Target, a YbaB/EbfC family DNA-binding protein from Mycetocola (possibly one domain of it): MIQDPDEVLAGIDEDVRRAERRMAAQAQLVETMGQLRGIATDRGRDITVEVDTSGAITNLKLTDRATALGGTKLAPEILRVVADARGNLQEQMLASAQELLGEDDPALGALRAEVEDHRERQERAAGFHGEGLRVDGPRLGGPRPGGPRLGDPR

Starting design, a 73-residue minibinder: MKKEEKEKIKEKLKKYKEVWEKLVKASEKALEEMKKIAKKSDGINRVILETVREFLKKNYKEDIEIVEKYLKK

In silico complex, binder last:
Amino acid sequence: MIQDPDEVLAGIDEDVRRAERRMAAQAQLVETMGQLRGIATDRGRDITVEVDTSGAITNLKLTDRATALGGTKLAPEILRVVADARGNLQEQMLASAQELLGEDDPALGALRAEVEDHRERQERAAGFHGEGLRVDGPRLGGPRPGGPRLGDPR
Amino acid sequence: MKKEEKEKIKEKLKKYKEVWEKLVKASEKALEEMKKIAKKSDGINRVILETVREFLKKNYKEDIEIVEKYLKK
């Protein structure tokens, strides 16, 4: 059966259009990822943080009530909200990556595992730094060489 | 395929070449922008961006190979 020239041209046109669509989608994804922002607030709505794709803080809002806490108490709370804002950004970045890669791509799975490990490390660091000592039961107070920790175990 | 049919296909491919070259330049610019964003990022954000960028580069190479086979003829 002899192919119609118009059918051959339609096949070529479809290949070119498919490549065009994929390249346009690629350009749009790059623009979207560069414009993503992570936003978080604390439970009391006293602290709001916005971060950009590089992880830089682009906005910090504090209420008068937040400032009344004093700097020693306020600083750890701000750091916690920053970590939340960065986590929210990373979730949006992963959602964009999933749309491109597909749910079953091994690169996406590895990437999600890496992000989860990163969040766990950040949560442990923020808890240790921001909350001070943990209280265990009737153990020796204060930090110890080698031993576990009362609220500060060790 | 007749000679007239081959010339019709070649003429159509000539028109695609100009549009295609503009799309290729735009795609290369997008990949370079992604590289710049990733370089400004560190930690896990950079890992995410570099992973996406490598996938986009693979797609770009595949699309180039497919279409340029037509245009080289």

The site is largely helical. The binder's first helix runs along the target from P5 to V30. Its second helix returns along that stretch and also covers a hydrophobic patch formed by target M93, L94, A97, L100, L101 and L111, next to the loop bearing T53. All structures and binding outcomes here are computed predictions, not experimental measurements.

## Trial 1: N45L and I64Q

N45L with I64Q is predicted to impair binding. Binder N45 hydrogen-bonds to target Q90 and the backbone of T53. Leucine rests against target L89, Q90 and M93 but can form neither bond, a plausible cost. Position 64 has no stable contact in either form, though its contribution cannot be separated.

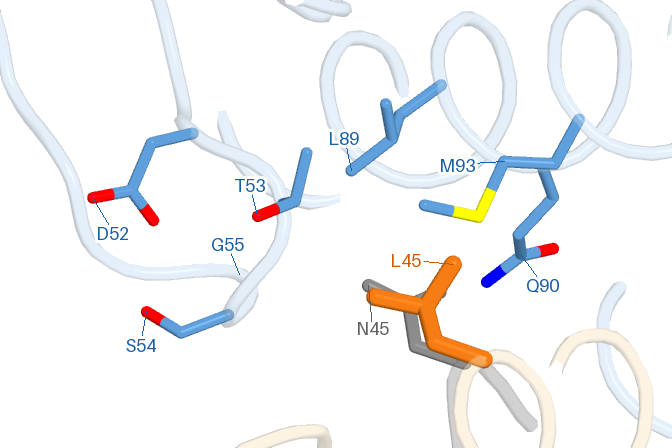
N45L near target T53, Q90 and M93, with the old side chain gray, the new one orange and target residues blue. In every panel, a dashed line is a polar contact in that particular model; a bond that most other predictions lack is treated as absent in the text.

## Trial 2: N59G

Predicted affinity falls with N59G. The asparagine lies against target R22, which glycine only grazes. Glycine also favors helices poorly and may loosen the binder's second helix.

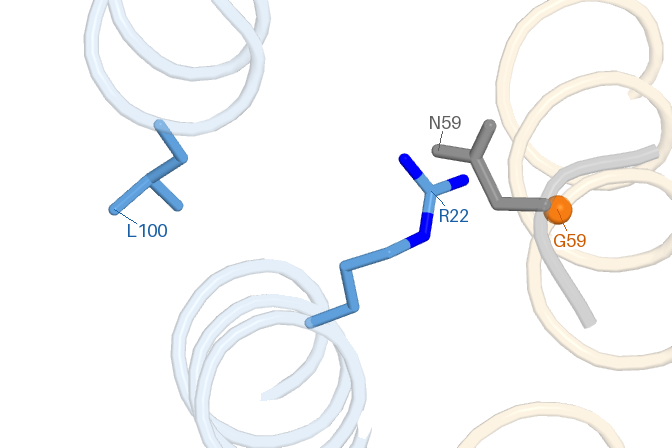
N59G with target R22 and L100.

## Trial 3: D63Y

With D63Y, the modelled interaction gets stronger. The aspartate contacts target A19 and forms a salt bridge with R22, whereas tyrosine lies against R22. Elsewhere, binder K12 gains a salt bridge to target D13. A broad ring may serve this surface better than an exposed charge pair. D63Y enters the baseline.

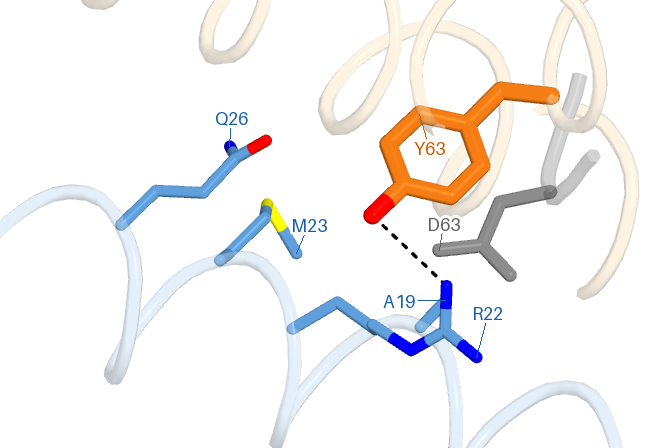
D63Y with target A19, R22, M23 and Q26.

## Trial 4: S41A

S41A leaves predicted affinity about the same. This binder loop residue exchanges a hydrogen bond to the target T53 backbone for contact with S54, suggesting that the bond is dispensable. The baseline keeps serine.

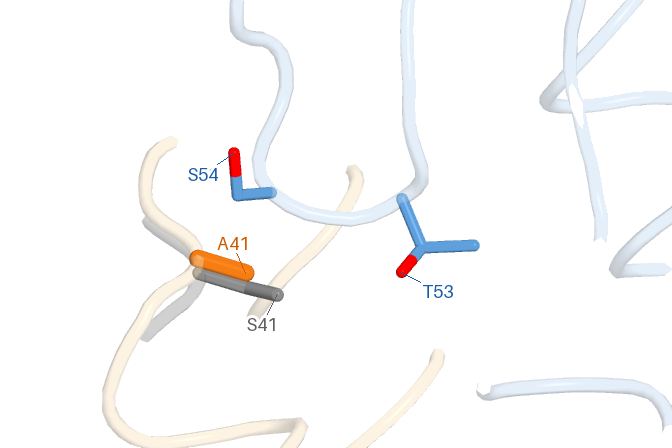
S41A with target T53 and S54.

## Trial 5: E5D and I66K

E5D with I66K brings a large predicted loss. Binder residue 5 touches target P5 either way. I66 only brushes target R18, while lysine forms a salt bridge with D15 but brings its positive charge near R18. That repulsion may contribute, as may the loss of binder N45's hydrogen bond to target Q90.

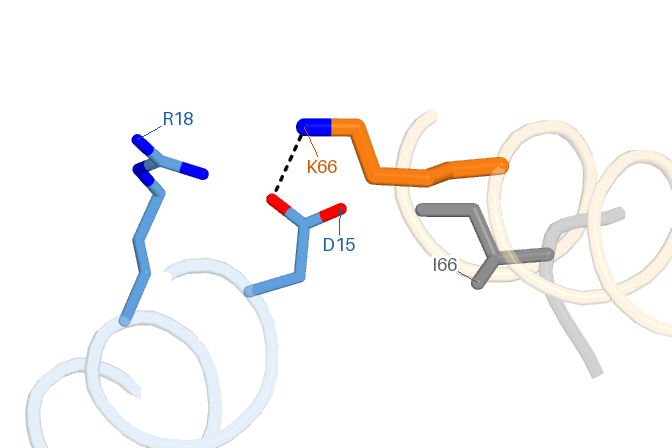
I66K with target D15 and R18.

## Trial 6: E5D and L56F

Pairing E5D with L56F is predicted to improve binding. Binder L56 contacts target Q26 and L100, and phenylalanine extends this to L29 and V30, apparently filling the hydrophobic space between target helices more fully. Residue 5 still touches target P5. The contacts point to L56F, although it is not tested alone. Both substitutions join the baseline.

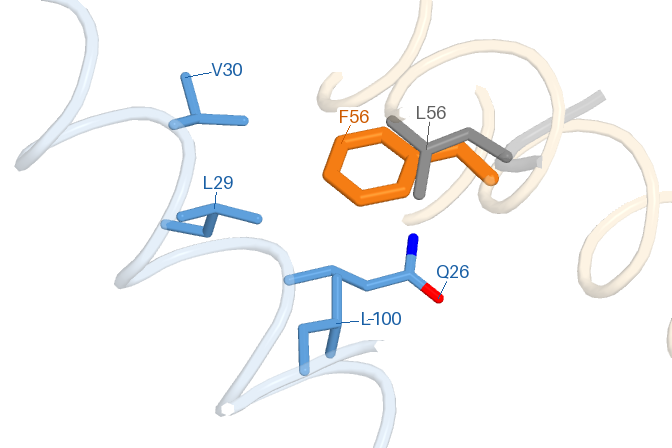
L56F with target Q26, L29, V30 and L100.

## Trial 7: Y16R and S41N

The modelled interaction gets weaker with Y16R and S41N. Binder Y16 lies across target I12, D13 and V16 and hydrogen-bonds to D13. Arginine retains I12 and V16 but trades D13 for a salt bridge with D15. N41 touches target S54 and gives up serine's hydrogen bond to T53, while binder D42 loses its backbone bond to that residue. Either site could be responsible.

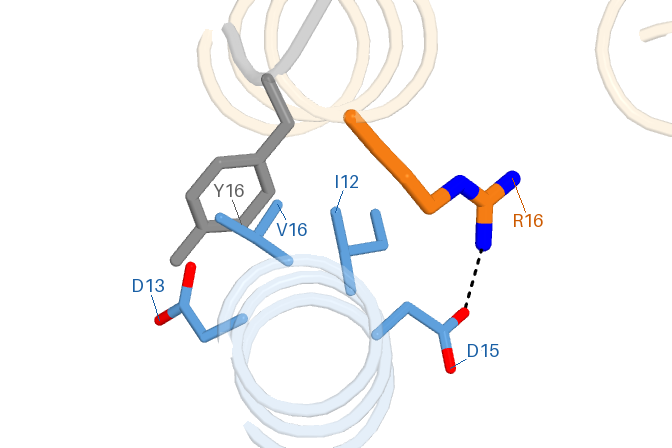
Y16R with target I12, D13, D15 and V16.

## Trial 8: K8L and V47T

K8L and V47T make little difference to predicted binding. Binder K8 scarcely reaches target L9, and leucine finds no lasting partner. Threonine at 47 settles against target L111, which valine only skims. Both positions appear peripheral, and the baseline is unchanged.

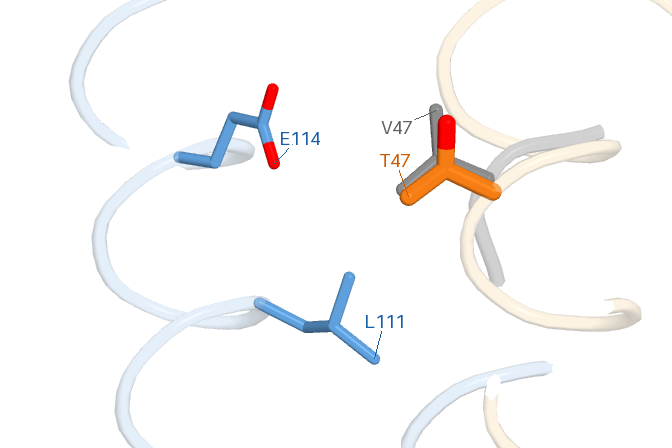
V47T with target L111 and E114.

## Trial 9: I48L

Predicted affinity falls sharply with I48L. Binder I48 sits among target M93, L94, L111 and V115, and leucine keeps all but V115. Since the two are isomers, the result suggests that branching matters in this pocket, though the contact change seems small for so large an effect.

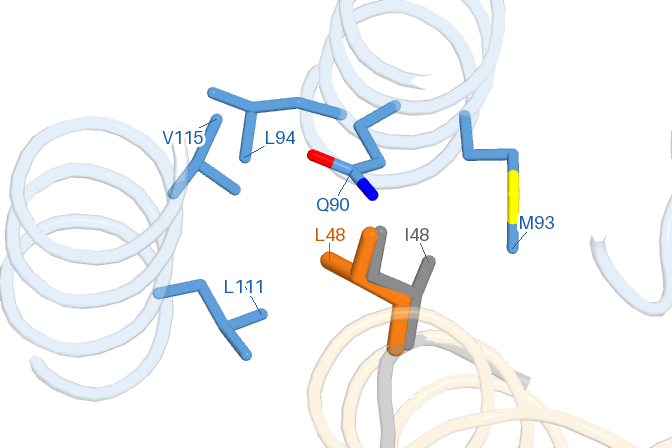
I48L with target Q90, M93, L94, L111 and V115.

## Trial 10: W20L and L23K

Together, W20L and L23K are predicted to impair binding severely. Binder W20 covers target D15, V16 and A19, whereas leucine hardly reaches A19. L23 contacts target A19, E20 and M23, but lysine retains only E20. The pose shifts, plausibly because both substitutions remove hydrophobic cover from the same target helix.

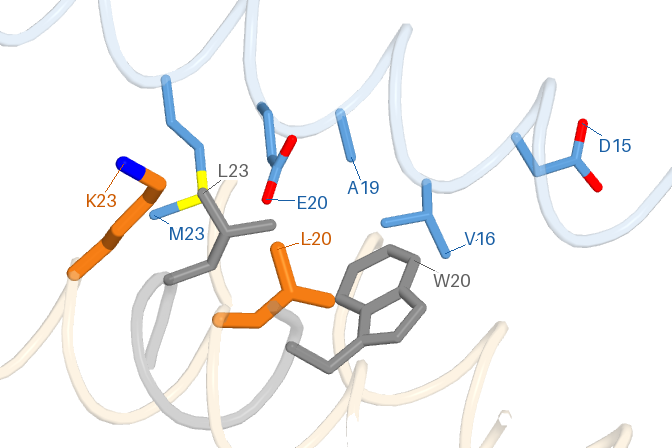
W20L and L23K with target D15, V16, A19, E20 and M23.

## Trial 11: N45S and F56Y

The modelled interaction gets much weaker with N45S and F56Y. Serine at 45 keeps target M93 but loses asparagine's hydrogen bond to the T53 backbone. Tyrosine at 56 keeps target Q26 and V30 and gains A27, but leaves L29 and L100. Its hydroxyl may be poorly accommodated among those leucines, although the two effects are not separated.

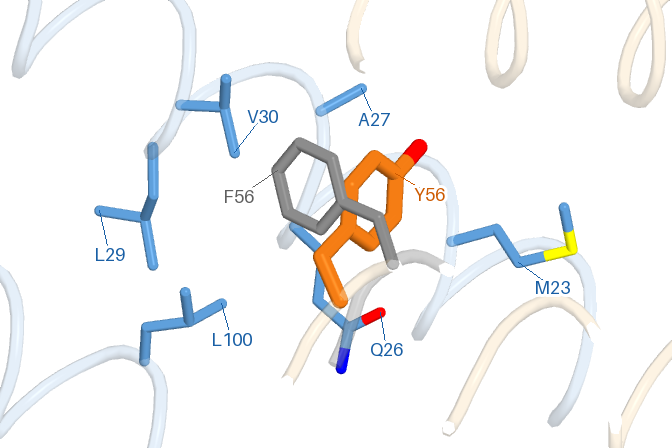
F56Y with target M23, Q26, A27, L29, V30 and L100.

## Trial 12: D5N and L49R

A large predicted loss follows D5N and L49R. Binder D5 had touched target P5, and L49 had rested on M33 and M93. Neither replacement holds a steady contact, and binder S41 and D42 lose their hydrogen bonds to target T53. A charged arginine is probably a poor match for the methionine surface.

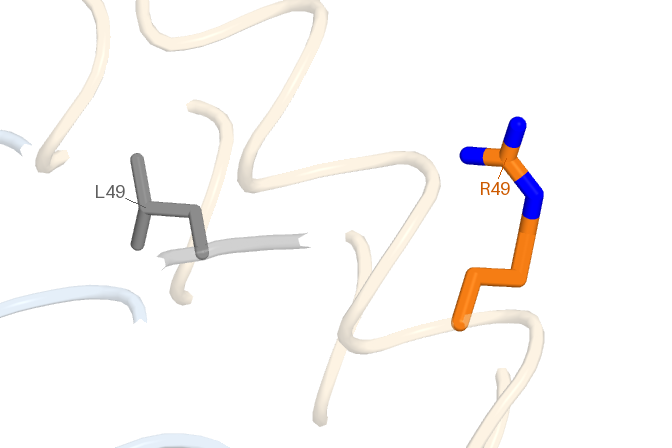
L49R, with the old binder overlaid on the new pose and no target residue near enough to draw.

## Trial 13: K12L and E33W

K12L with E33W lowers predicted affinity. Binder K12 contacts target L9 and I12 and forms a salt bridge with D13, while leucine merely touches D13. Tryptophan at 33 adds target G34 and T53 to glutamate's contact with V30. The pose shifts, and binder Y16 leaves target I12 and D13. The added bulk apparently does not offset these losses.

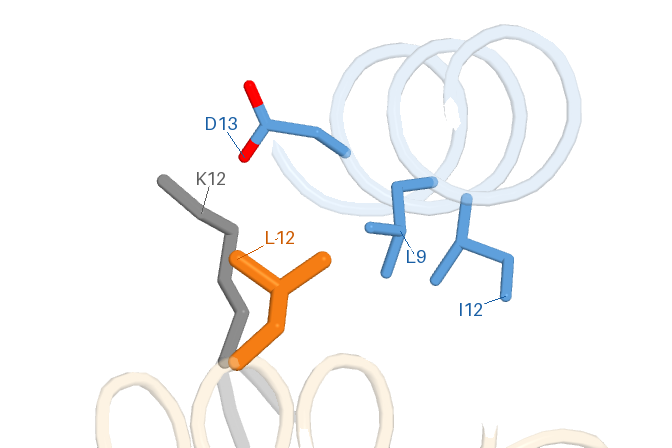
K12L with target L9, I12 and D13, the old binder overlaid on the new pose.

## Trial 14: F56P

F56P is predicted to impair binding greatly. Of the ring's target partners, Q26, L29, V30 and L100, proline keeps only Q26. It also lacks the backbone NH needed for helical hydrogen bonding, so distortion of the binder helix may compound the lost packing.

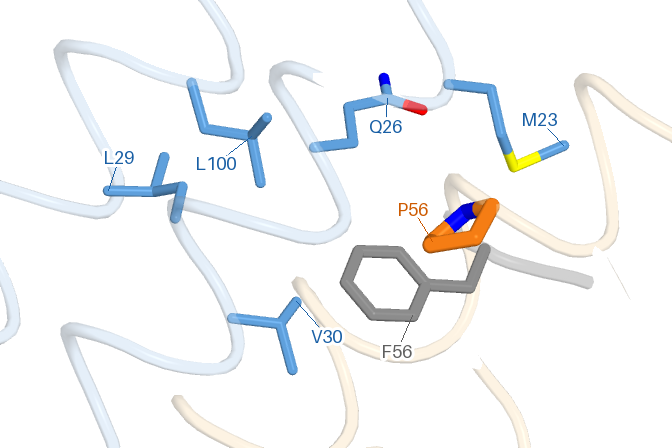
F56P with target M23, Q26, L29, V30 and L100.

## Trial 15: A30V and Y63R

Predicted affinity falls steeply with A30V and Y63R. Binder A30 lightly touches target M23, Q26 and V30, while valine presses on A27 and V30. Y63, which rests on target A19 in this baseline, gives way to an arginine paired with D15. Crowding at 30 or loss of the ring at 63 could explain the result.

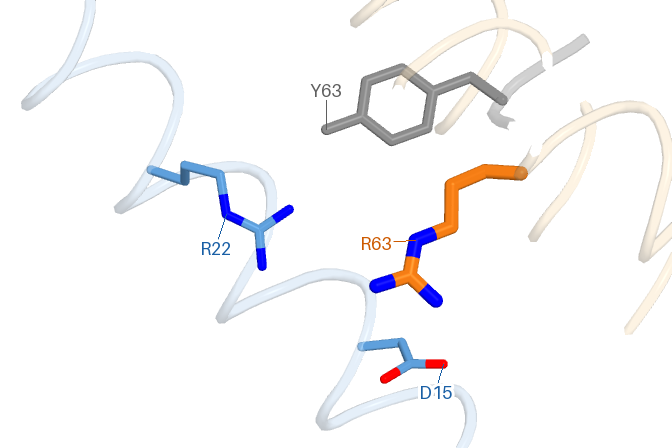
Y63R with target D15 and R22, the old binder overlaid on the new pose.

## Trial 16: L13K and V47E

L13K with V47E yields a predicted gain. Binder residue 13 loses its contact with target I12, and residue 47 goes from skimming target L111 to placing a negative charge near E114. Neither local change explains the improvement. The pose shifts, however, letting binder Y16 hydrogen-bond to target E20 and binder L23 reach A24, which may be the source of the benefit. Both substitutions pass into the baseline.

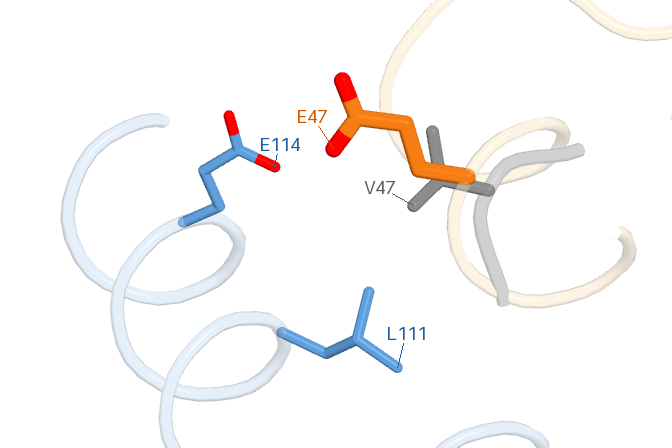
V47E with target L111 and E114.

## Trial 17: S41A

On the new baseline, S41A leaves the modelled interaction essentially unchanged. Serine and alanine both touch target S54. The pose shifts and binder Y16 loses its bond to target E20, which suggests that this bond is not essential. Serine is retained.

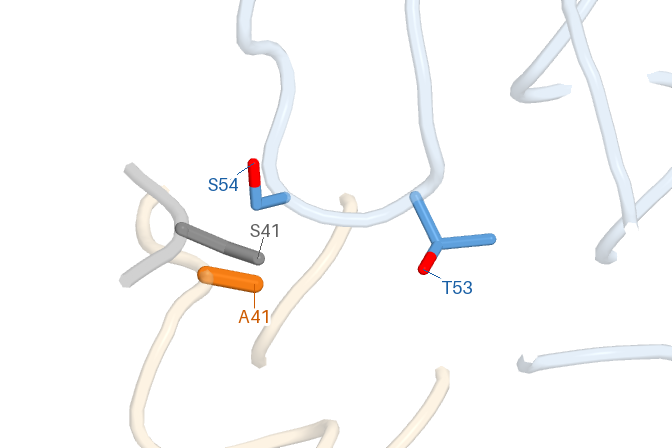
S41A beside target T53 and S54.

## Resulting design

The best design is the baseline from trial 16, carrying E5D, L13K, V47E, L56F and D63Y. It is predicted to bind far more strongly than the starting design, and its interface is modelled with confidence.

Final sequence: MKKEDKEKIKEKKKKYKEVWEKLVKASEKALEEMKKIAKKSDGINREILETVREFFKKNYKEYIEIVEKYLKK

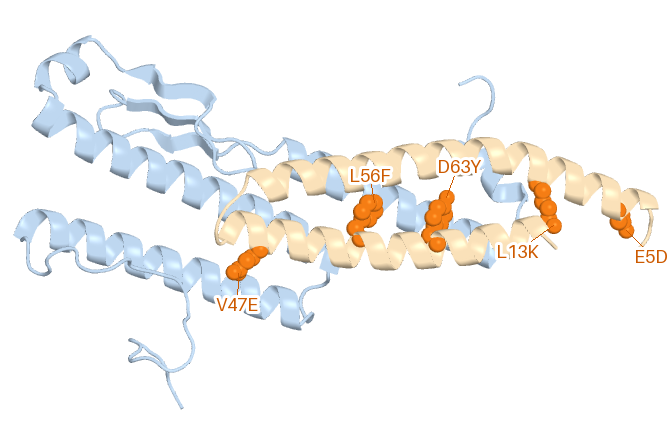
The whole final complex, with the target pale blue, the binder pale orange and side chains that differ from the start as orange spheres.

The predictions favor a hydrophobic face on the binder's second helix, with isoleucine at 48 against target M93, L94 and L111, leucine at 49 against M93, and phenylalanine at 56 near Q26 and V30. Binder V52 and F55, never varied, cover target A97, L100 and L101. Asparagine is favored at 45, where it hydrogen-bonds to target Q90 and the T53 backbone, and at 59, which ends up bonded to Q26.

Along the target helix from V16 to A24, the predictions favor tyrosine at binder position 63 and, on the evidence of paired substitutions, retaining Y16, W20 and L23. Position 41 tolerates serine or alanine, and positions 8 and 47 appear permissive. The changes to avoid are leucine at 48 and glycine or proline at the helical positions tested. With less certainty, the predictions also disfavor tyrosine at 56, arginine at 49, and basic residues at 16, 63 or 66, whose salt bridges to target D15 each accompany a predicted loss.